Editing a nanobody against a Bacillaceae DUF2524 family protein

The target was a DUF2524 family protein from Bacillaceae, and the sequence used may be just one domain of it.

Target sequence: MMAIYKQMDAMLSKVEETIAMARSEWEEGQKLEYYDQEEYSLLQQRINEVEDELSHLLRSTTPQQRVELERAQARLRQMQNAMILGQ

The binder was a 123-residue nanobody (VHH), numbered here straight along the chain rather than by an antibody scheme.

Starting sequence: QVQLQESGGGLVQAGDSLRLSCAASGRIDSKYFMGWFRQAPGKEREFVAASRAFDLYADSVKGRFTISRNNAKNTVYLQMNSLKPEDTAVYYCVAGSSLTGFFRRNPDGGAYWGQGTQVTVSS

The site on the target comprised helical residues from Met21 to Leu32 and from Glu38 to Arg46, with Tyr34 and Asp36 in the loop between them. Nothing was measured in the lab, so every structure and binding outcome here is a computational prediction.

Each trial was made on the best design so far, called the baseline. The first baseline was the starting nanobody, which the model could not place on the target with confidence. Edited positions always belong to the binder.

Trial 1. Per the model, asparagine in place of Phe103, in CDR3, probably impaired recognition of the target. The edit traded a large aromatic ring for a small polar amide. Losing nonpolar surface may have mattered, but neither version had a reliable pose, so no particular contact could be blamed. Phe103 stayed.

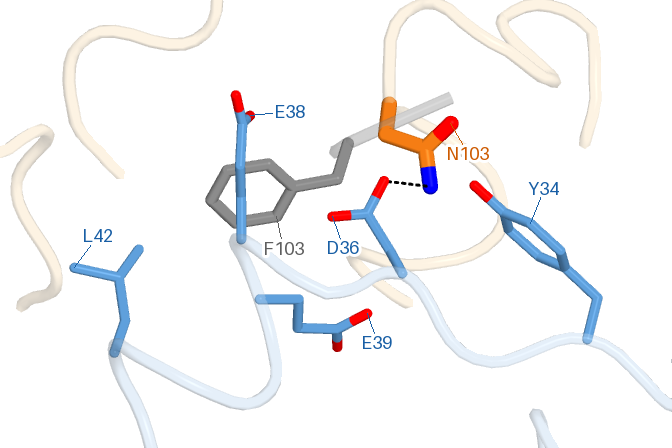
Asparagine in place of Phe103 near target Tyr34, Asp36, Glu38, Glu39 and Leu42, with the old side chain gray, the new one orange and target residues blue. Throughout, dashed lines are the polar contacts of just the one model drawn; the text follows the consensus of the predictions, so the two can differ.

Trial 2. Arginine in place of Leu99, also in CDR3, reduced predicted binding relative to the baseline. A positive charge might seem a natural match for a site with so many glutamates, but this one came at the expense of a branched hydrocarbon side chain. The placement remained uncertain, and the edit was dropped.

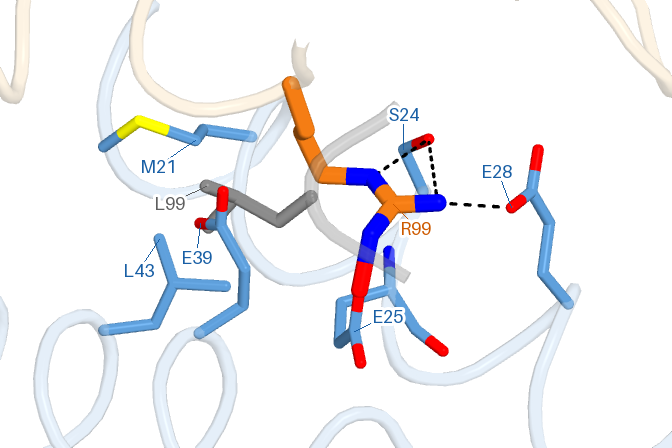
Arginine in place of Leu99, with target Met21, Glu25, Glu28, Glu39 and Leu43.

Trial 3. The variant with isoleucine in place of Arg105 was set against the baseline, and its computed binding was inferior. This CDR3 edit removed a positive charge, which could plausibly be costly against an acidic surface. There were no trustworthy contacts to check that against, and Arg105 was retained.

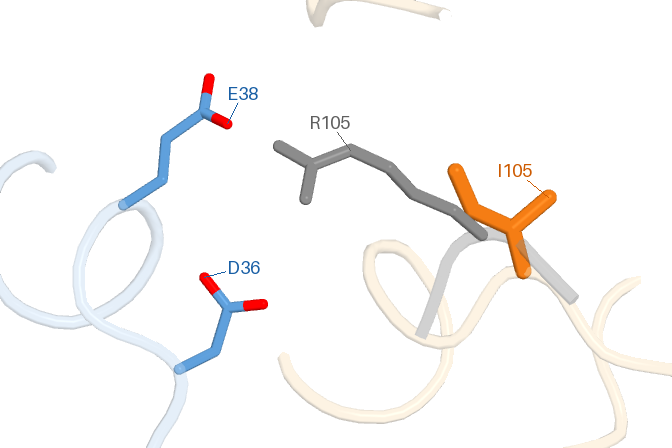
Isoleucine in place of Arg105, with target Asp36 and Glu38.

Trial 4. In the prediction, tyrosine in place of Phe103 appeared to compromise binding. The ring was preserved and only a hydroxyl was added, so keeping an aromatic group was evidently not enough to match the baseline. With no settled pose, the reason stayed open, and the edit was discarded.

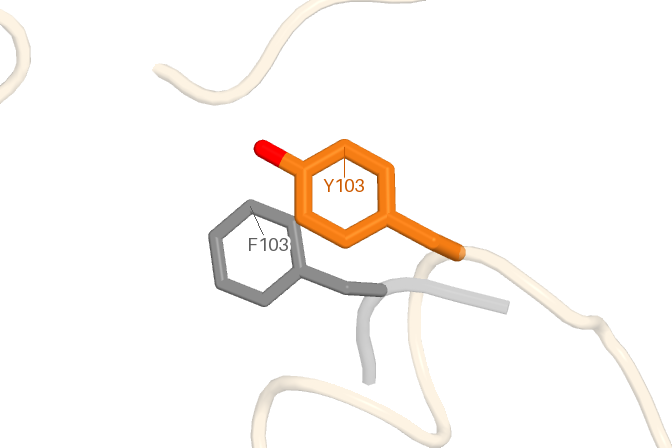
Tyrosine in place of Phe103, with the old binder laid onto the new pose and no target residue close enough to draw.

Trial 5. With leucine in place of Tyr57 in CDR2 and glycine in place of Phe103, the binder was predicted to bind more loosely. Two aromatic rings went at once, and glycine would also have made CDR3 more flexible. The model gave no dependable contacts and the effects could not be separated. Neither edit was kept.

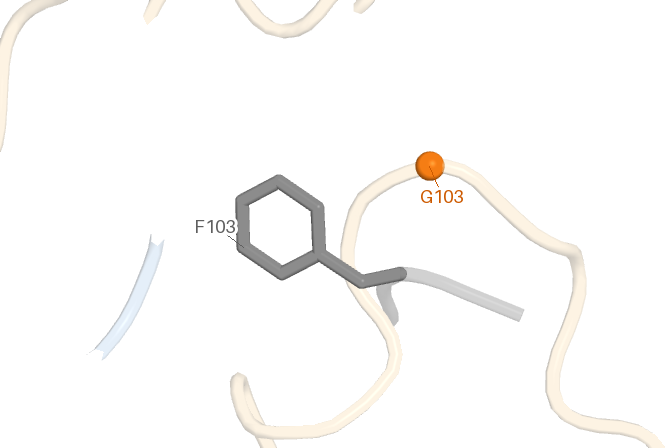
Glycine in place of Phe103, with the old binder laid onto the new pose and no target residue within drawing range.

Trial 6. Per the model, serine in place of Thr100 together with asparagine in place of Phe103 probably weakened recognition. Serine kept the hydroxyl of this CDR3 threonine while losing its methyl group, and the pose was still unresolved. The asparagine had already been unfavorable alone, so the result said little about serine. The baseline stood.

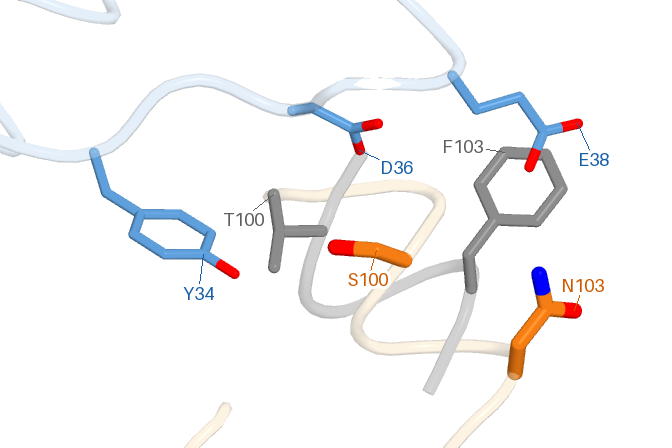
Serine in place of Thr100 and asparagine in place of Phe103, with the old binder laid onto the new pose and target Tyr34, Asp36 and Glu38 drawn.

Trial 7. Lysine in place of Arg52 in CDR2, combined with alanine in place of Arg105, lowered predicted binding. The first edit conserved a positive charge and the second removed one. That echoed trial 3, although the paired edits and the lack of a credible pose prevented pinning it on position 105. Both arginines stayed.

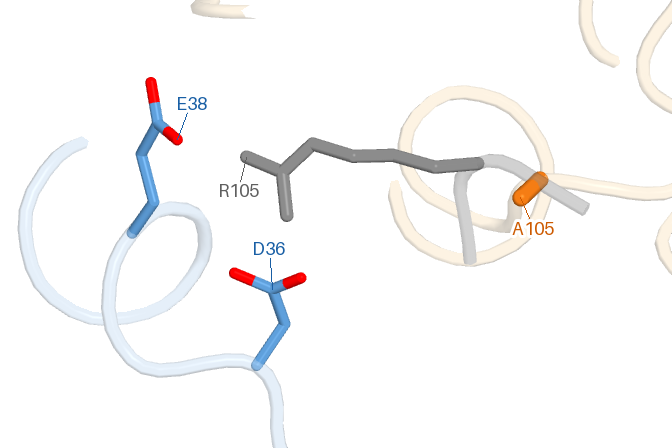
Alanine in place of Arg105, with target Asp36 and Glu38.

Trial 8. A variant carrying glycine in place of Ser98 and valine in place of Phe103 was compared with the baseline, and its modelled binding was poorer. Valine is nonpolar but short, and glycine could have loosened the CDR3 backbone. Either might have contributed, but the docking was too uncertain to tell. Both edits were set aside.

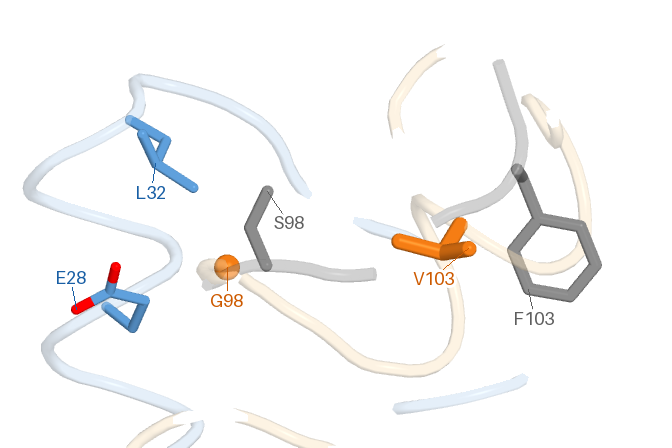
Valine in place of Phe103 and glycine in place of Ser98, with the old binder laid onto the new pose and target Glu28 and Leu32 drawn.

Trial 9. In the calculation, leucine in place of Phe54, in CDR2, appeared to be neutral for binding. One hydrophobic side chain replaced another. Since neither design had a convincing pose, this was weak evidence that the two were interchangeable at an interface. The baseline kept Phe54.

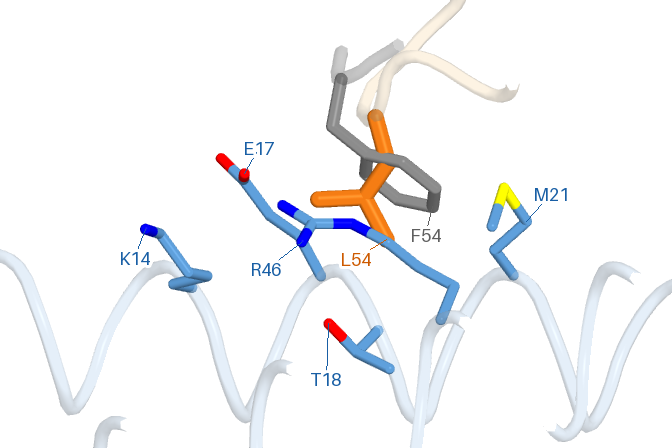
Leucine in place of Phe54, with target Lys14, Glu17, Thr18, Met21 and Arg46.

Trial 10. With tyrosine in place of Leu99, the binder was expected to bind less tightly. Like the arginine tried here earlier, tyrosine is larger than leucine and carries a polar end, which suggested a preference for something compact and nonpolar. No reliable contacts were available to support that, and Leu99 remained.

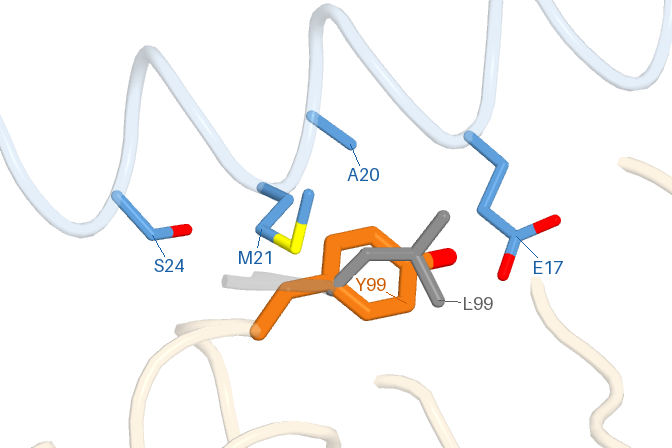
Tyrosine in place of Leu99, with the old binder laid onto the new pose and target Glu17, Ala20, Met21 and Ser24 drawn.

Trial 11. Per the model, methionine in place of Phe103 probably enhanced recognition of the target. The nanobody now had a confident pose, with Met103 lying against target Glu38, Glu39 and Leu42. Glutamate has a hydrocarbon stem beneath its charge, and such stems can form a nonpolar patch with a neighboring leucine. A long, flexible methionine may have fitted that patch better than the rigid rings or the shorter residues tried here. This design became the baseline.

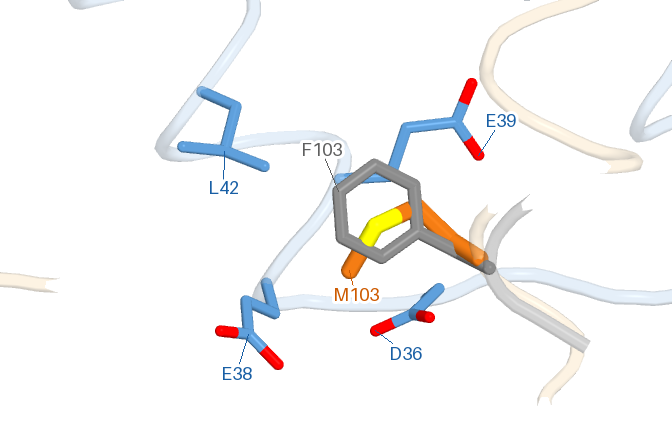
Methionine in place of Phe103, with target Asp36, Glu38, Glu39 and Leu42.

Trial 12. Tyrosine in place of Leu56 in CDR2, along with alanine in place of Thr100, sharply reduced predicted binding. In the baseline, Leu56 rested on target Leu42. Thr100 hydrogen-bonded to target Glu25 and Glu39 through both its backbone and its side chain, and it also packed against Glu28. The variant had no dependable pose. Tyrosine may have crowded the leucine pairing, or alanine may have left too little side chain to fill its space. Neither was carried forward.

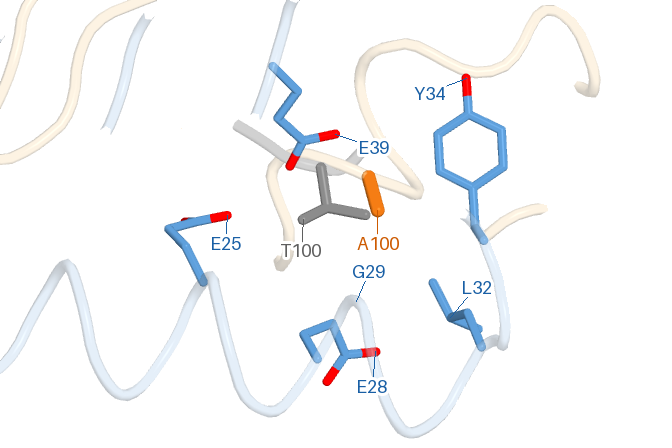
Alanine in place of Thr100, with target Glu25, Glu28, Gly29, Leu32, Tyr34 and Glu39.

Trial 13. Set against the baseline, the variant with arginine in place of Tyr57 and tyrosine in place of Leu99 was far inferior in computed binding. Tyr57 had only grazed target Leu42 and Gln45. Leu99 had been more involved, nestling against target Glu25, Glu39 and Leu43 while its backbone hydrogen-bonded to Glu25. The model could no longer place the binder reliably. An oversized ring at 99 would fit trial 10, but the arginine could have contributed too. Both edits were rejected.

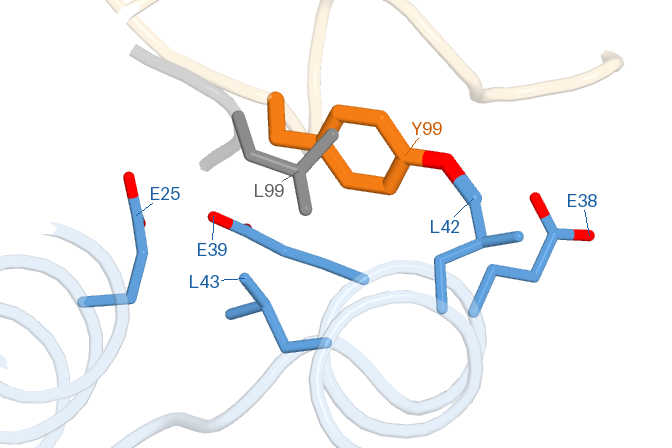
Tyrosine in place of Leu99, with target Glu25, Glu38, Glu39, Leu42 and Leu43.

Trial 14. In the prediction, glutamate in place of Gly109 appeared to harm binding. This CDR3 glycine had no persistent contact with the target, yet the variant's pose became uncertain, so direct contacts did not explain the result. The loop may have needed glycine's backbone freedom, or the acidic target may have repelled the extra negative charge. Gly109 stayed.

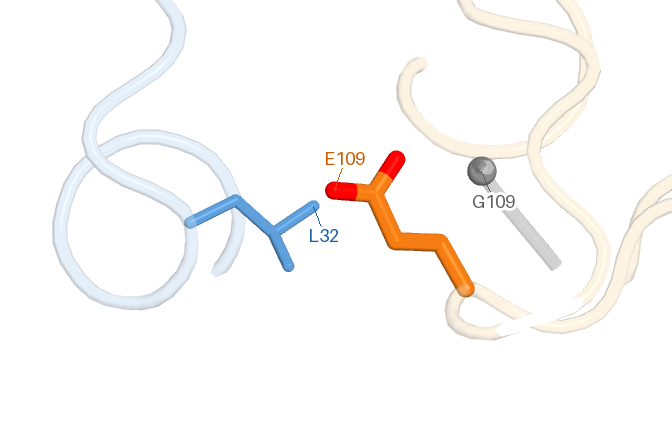
Glutamate in place of Gly109, with the variant laid onto the earlier design's pose and target Leu32 drawn.

Trial 15. With aspartate in place of Thr100 and histidine in place of Arg104, both in CDR3, the binder was predicted to bind much more loosely. Thr100 had sat among target Glu25, Glu28 and Glu39, and Arg104 had leaned on target Tyr34. No well-defined pose survived. A carboxylate among glutamates would probably be repelled, while histidine is shorter than arginine and mostly uncharged. Their shares of the loss were unknown, and the baseline was unchanged.

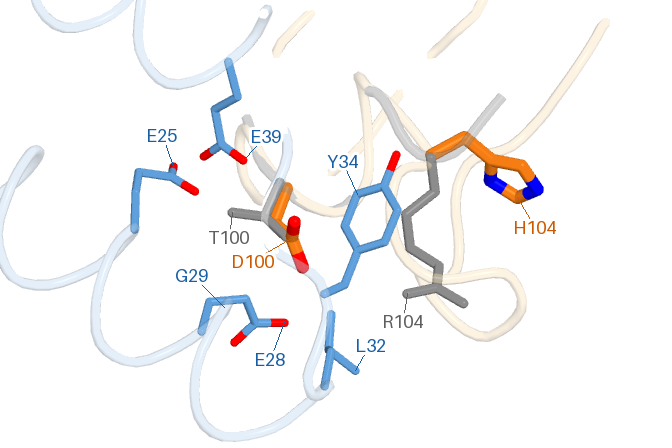
Aspartate in place of Thr100 and histidine in place of Arg104, with the variant laid onto the earlier design's pose and target Glu25, Glu28, Gly29, Leu32, Tyr34 and Glu39 drawn.

Trial 16. Per the model, tyrosine in place of Phe54 probably impaired recognition. Phe54 had packed against target Met21 and Arg46, and adding a hydroxyl left the placement in doubt. That spot may have lacked room or a partner for a polar tip, which would be compatible with the neutral result for leucine in trial 9. Phe54 was retained.

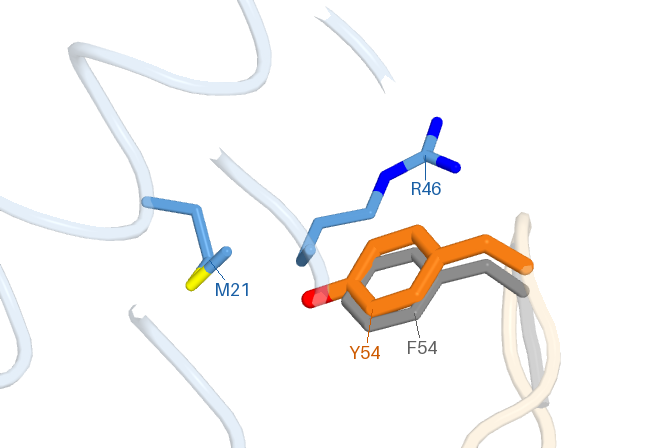
Tyrosine in place of Phe54, with target Met21 and Arg46.

Trial 17. Threonine in place of Ser97 together with arginine in place of Gly101, both in CDR3, improved predicted binding. Neither original residue had a lasting target contact, and Thr97 gained none. Arg101, however, formed a salt bridge with target Glu28. That charge pair was the most obvious explanation, though the edits were never tried separately and threonine could have helped shape the loop. Both entered the baseline.

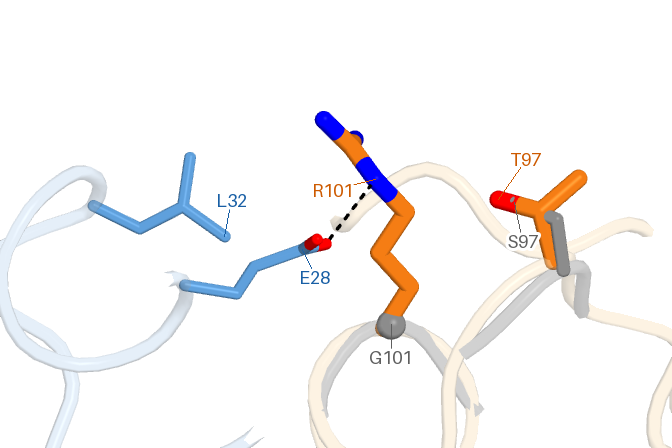
Arginine in place of Gly101 and threonine in place of Ser97, with target Glu28 and Leu32.

Trial 18. The variant with isoleucine in place of Thr100 was compared with the baseline, and its computed binding was superior. The threonine's side-chain hydrogen bonds to target Glu25 and Glu39 disappeared, as did its backbone bond to Glu39. Ile100 kept the backbone bond to Glu25 and the packing on Glu28, and added packing against target Tyr34 and Glu39. Elsewhere, binder Leu99 stopped packing on Glu25, and binder Met103 lost a backbone hydrogen bond to Tyr34. The larger nonpolar surface apparently outweighed those losses, suggesting that filling this space mattered more than supplying a hydroxyl. Ile100 was carried forward.

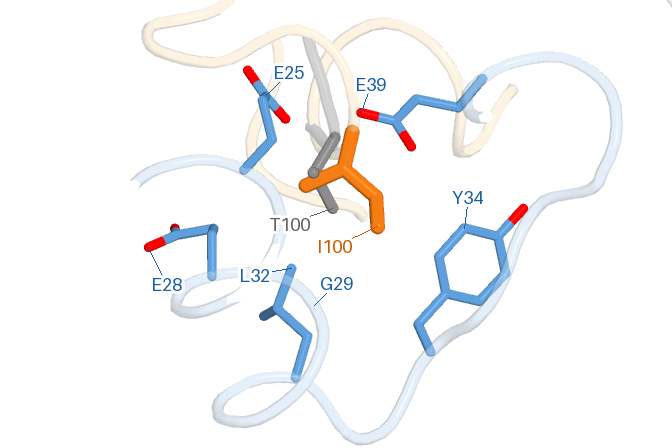
Isoleucine in place of Thr100, with target Glu25, Glu28, Gly29, Leu32, Tyr34 and Glu39.

Trial 19. In the calculation, alanine in place of Gly96 appeared to boost binding. Neither residue made a sustained contact with the target, so the contacts offered no explanation. Alanine restricts the backbone more than glycine does and may have steadied the base of CDR3. The edit was kept.

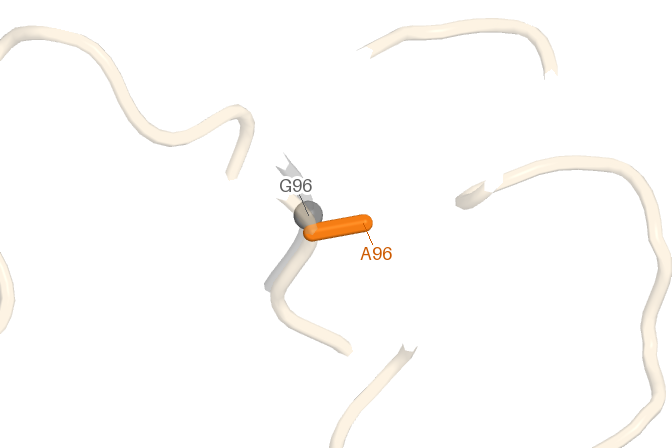
Alanine in place of Gly96, with no target residue close enough to draw.

The best design overall came from trial 19 and carried Ala96, Thr97, Ile100, Arg101 and Met103, all in CDR3. Its predicted binding was far better than that of the starting nanobody, and its interface was modelled with confidence.

Final sequence: QVQLQESGGGLVQAGDSLRLSCAASGRIDSKYFMGWFRQAPGKEREFVAASRAFDLYADSVKGRFTISRNNAKNTVYLQMNSLKPEDTAVYYCVAATSLIRFMRRNPDGGAYWGQGTQVTVSS

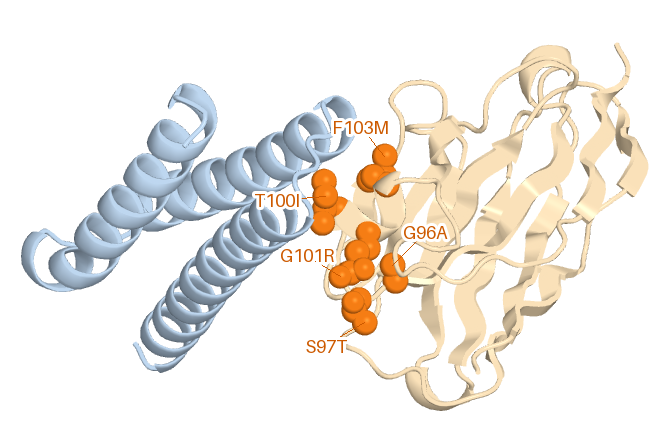
The whole final complex, with the target pale blue, the binder pale orange and the side chains that differ from the start shown as orange spheres.

For this target, the predictions favor a nonpolar CDR3 core flanked by positive charges. Binder positions 99 and 100 suited branched aliphatic residues: Leu99 lay on target Glu39 and Leu43, Ile100 lay on Glu28, Tyr34 and Glu39, and both made backbone hydrogen bonds to Glu25. Position 103 suited flexible methionine, against target Glu38, Glu39 and Leu42.

Around that core, binder Arg101 paired with target Glu28 and packed on Leu32, Arg104 rested on Tyr34, and Arg105 formed salt bridges with Asp36 and Glu38. Hydrophobic residues completed the interface, with binder Phe54 on target Met21 and Arg46, Leu56 on Leu42, and the unedited framework residue Phe47 on Glu38 and Leu42. Away from the contacts, the model preferred alanine to glycine at 96.

The predictions argue against tyrosine at binder positions 54, 99 or 103, arginine at 99, asparagine at 103, glutamate at 109 and giving up Arg105. Alanine or aspartate at 100 also looked risky, though each was tried only alongside another edit. Acidic as the site is, the model favors arginine where it can reach a carboxylate, and well-fitted nonpolar side chains against the glutamate stems, leucines and tyrosine in between.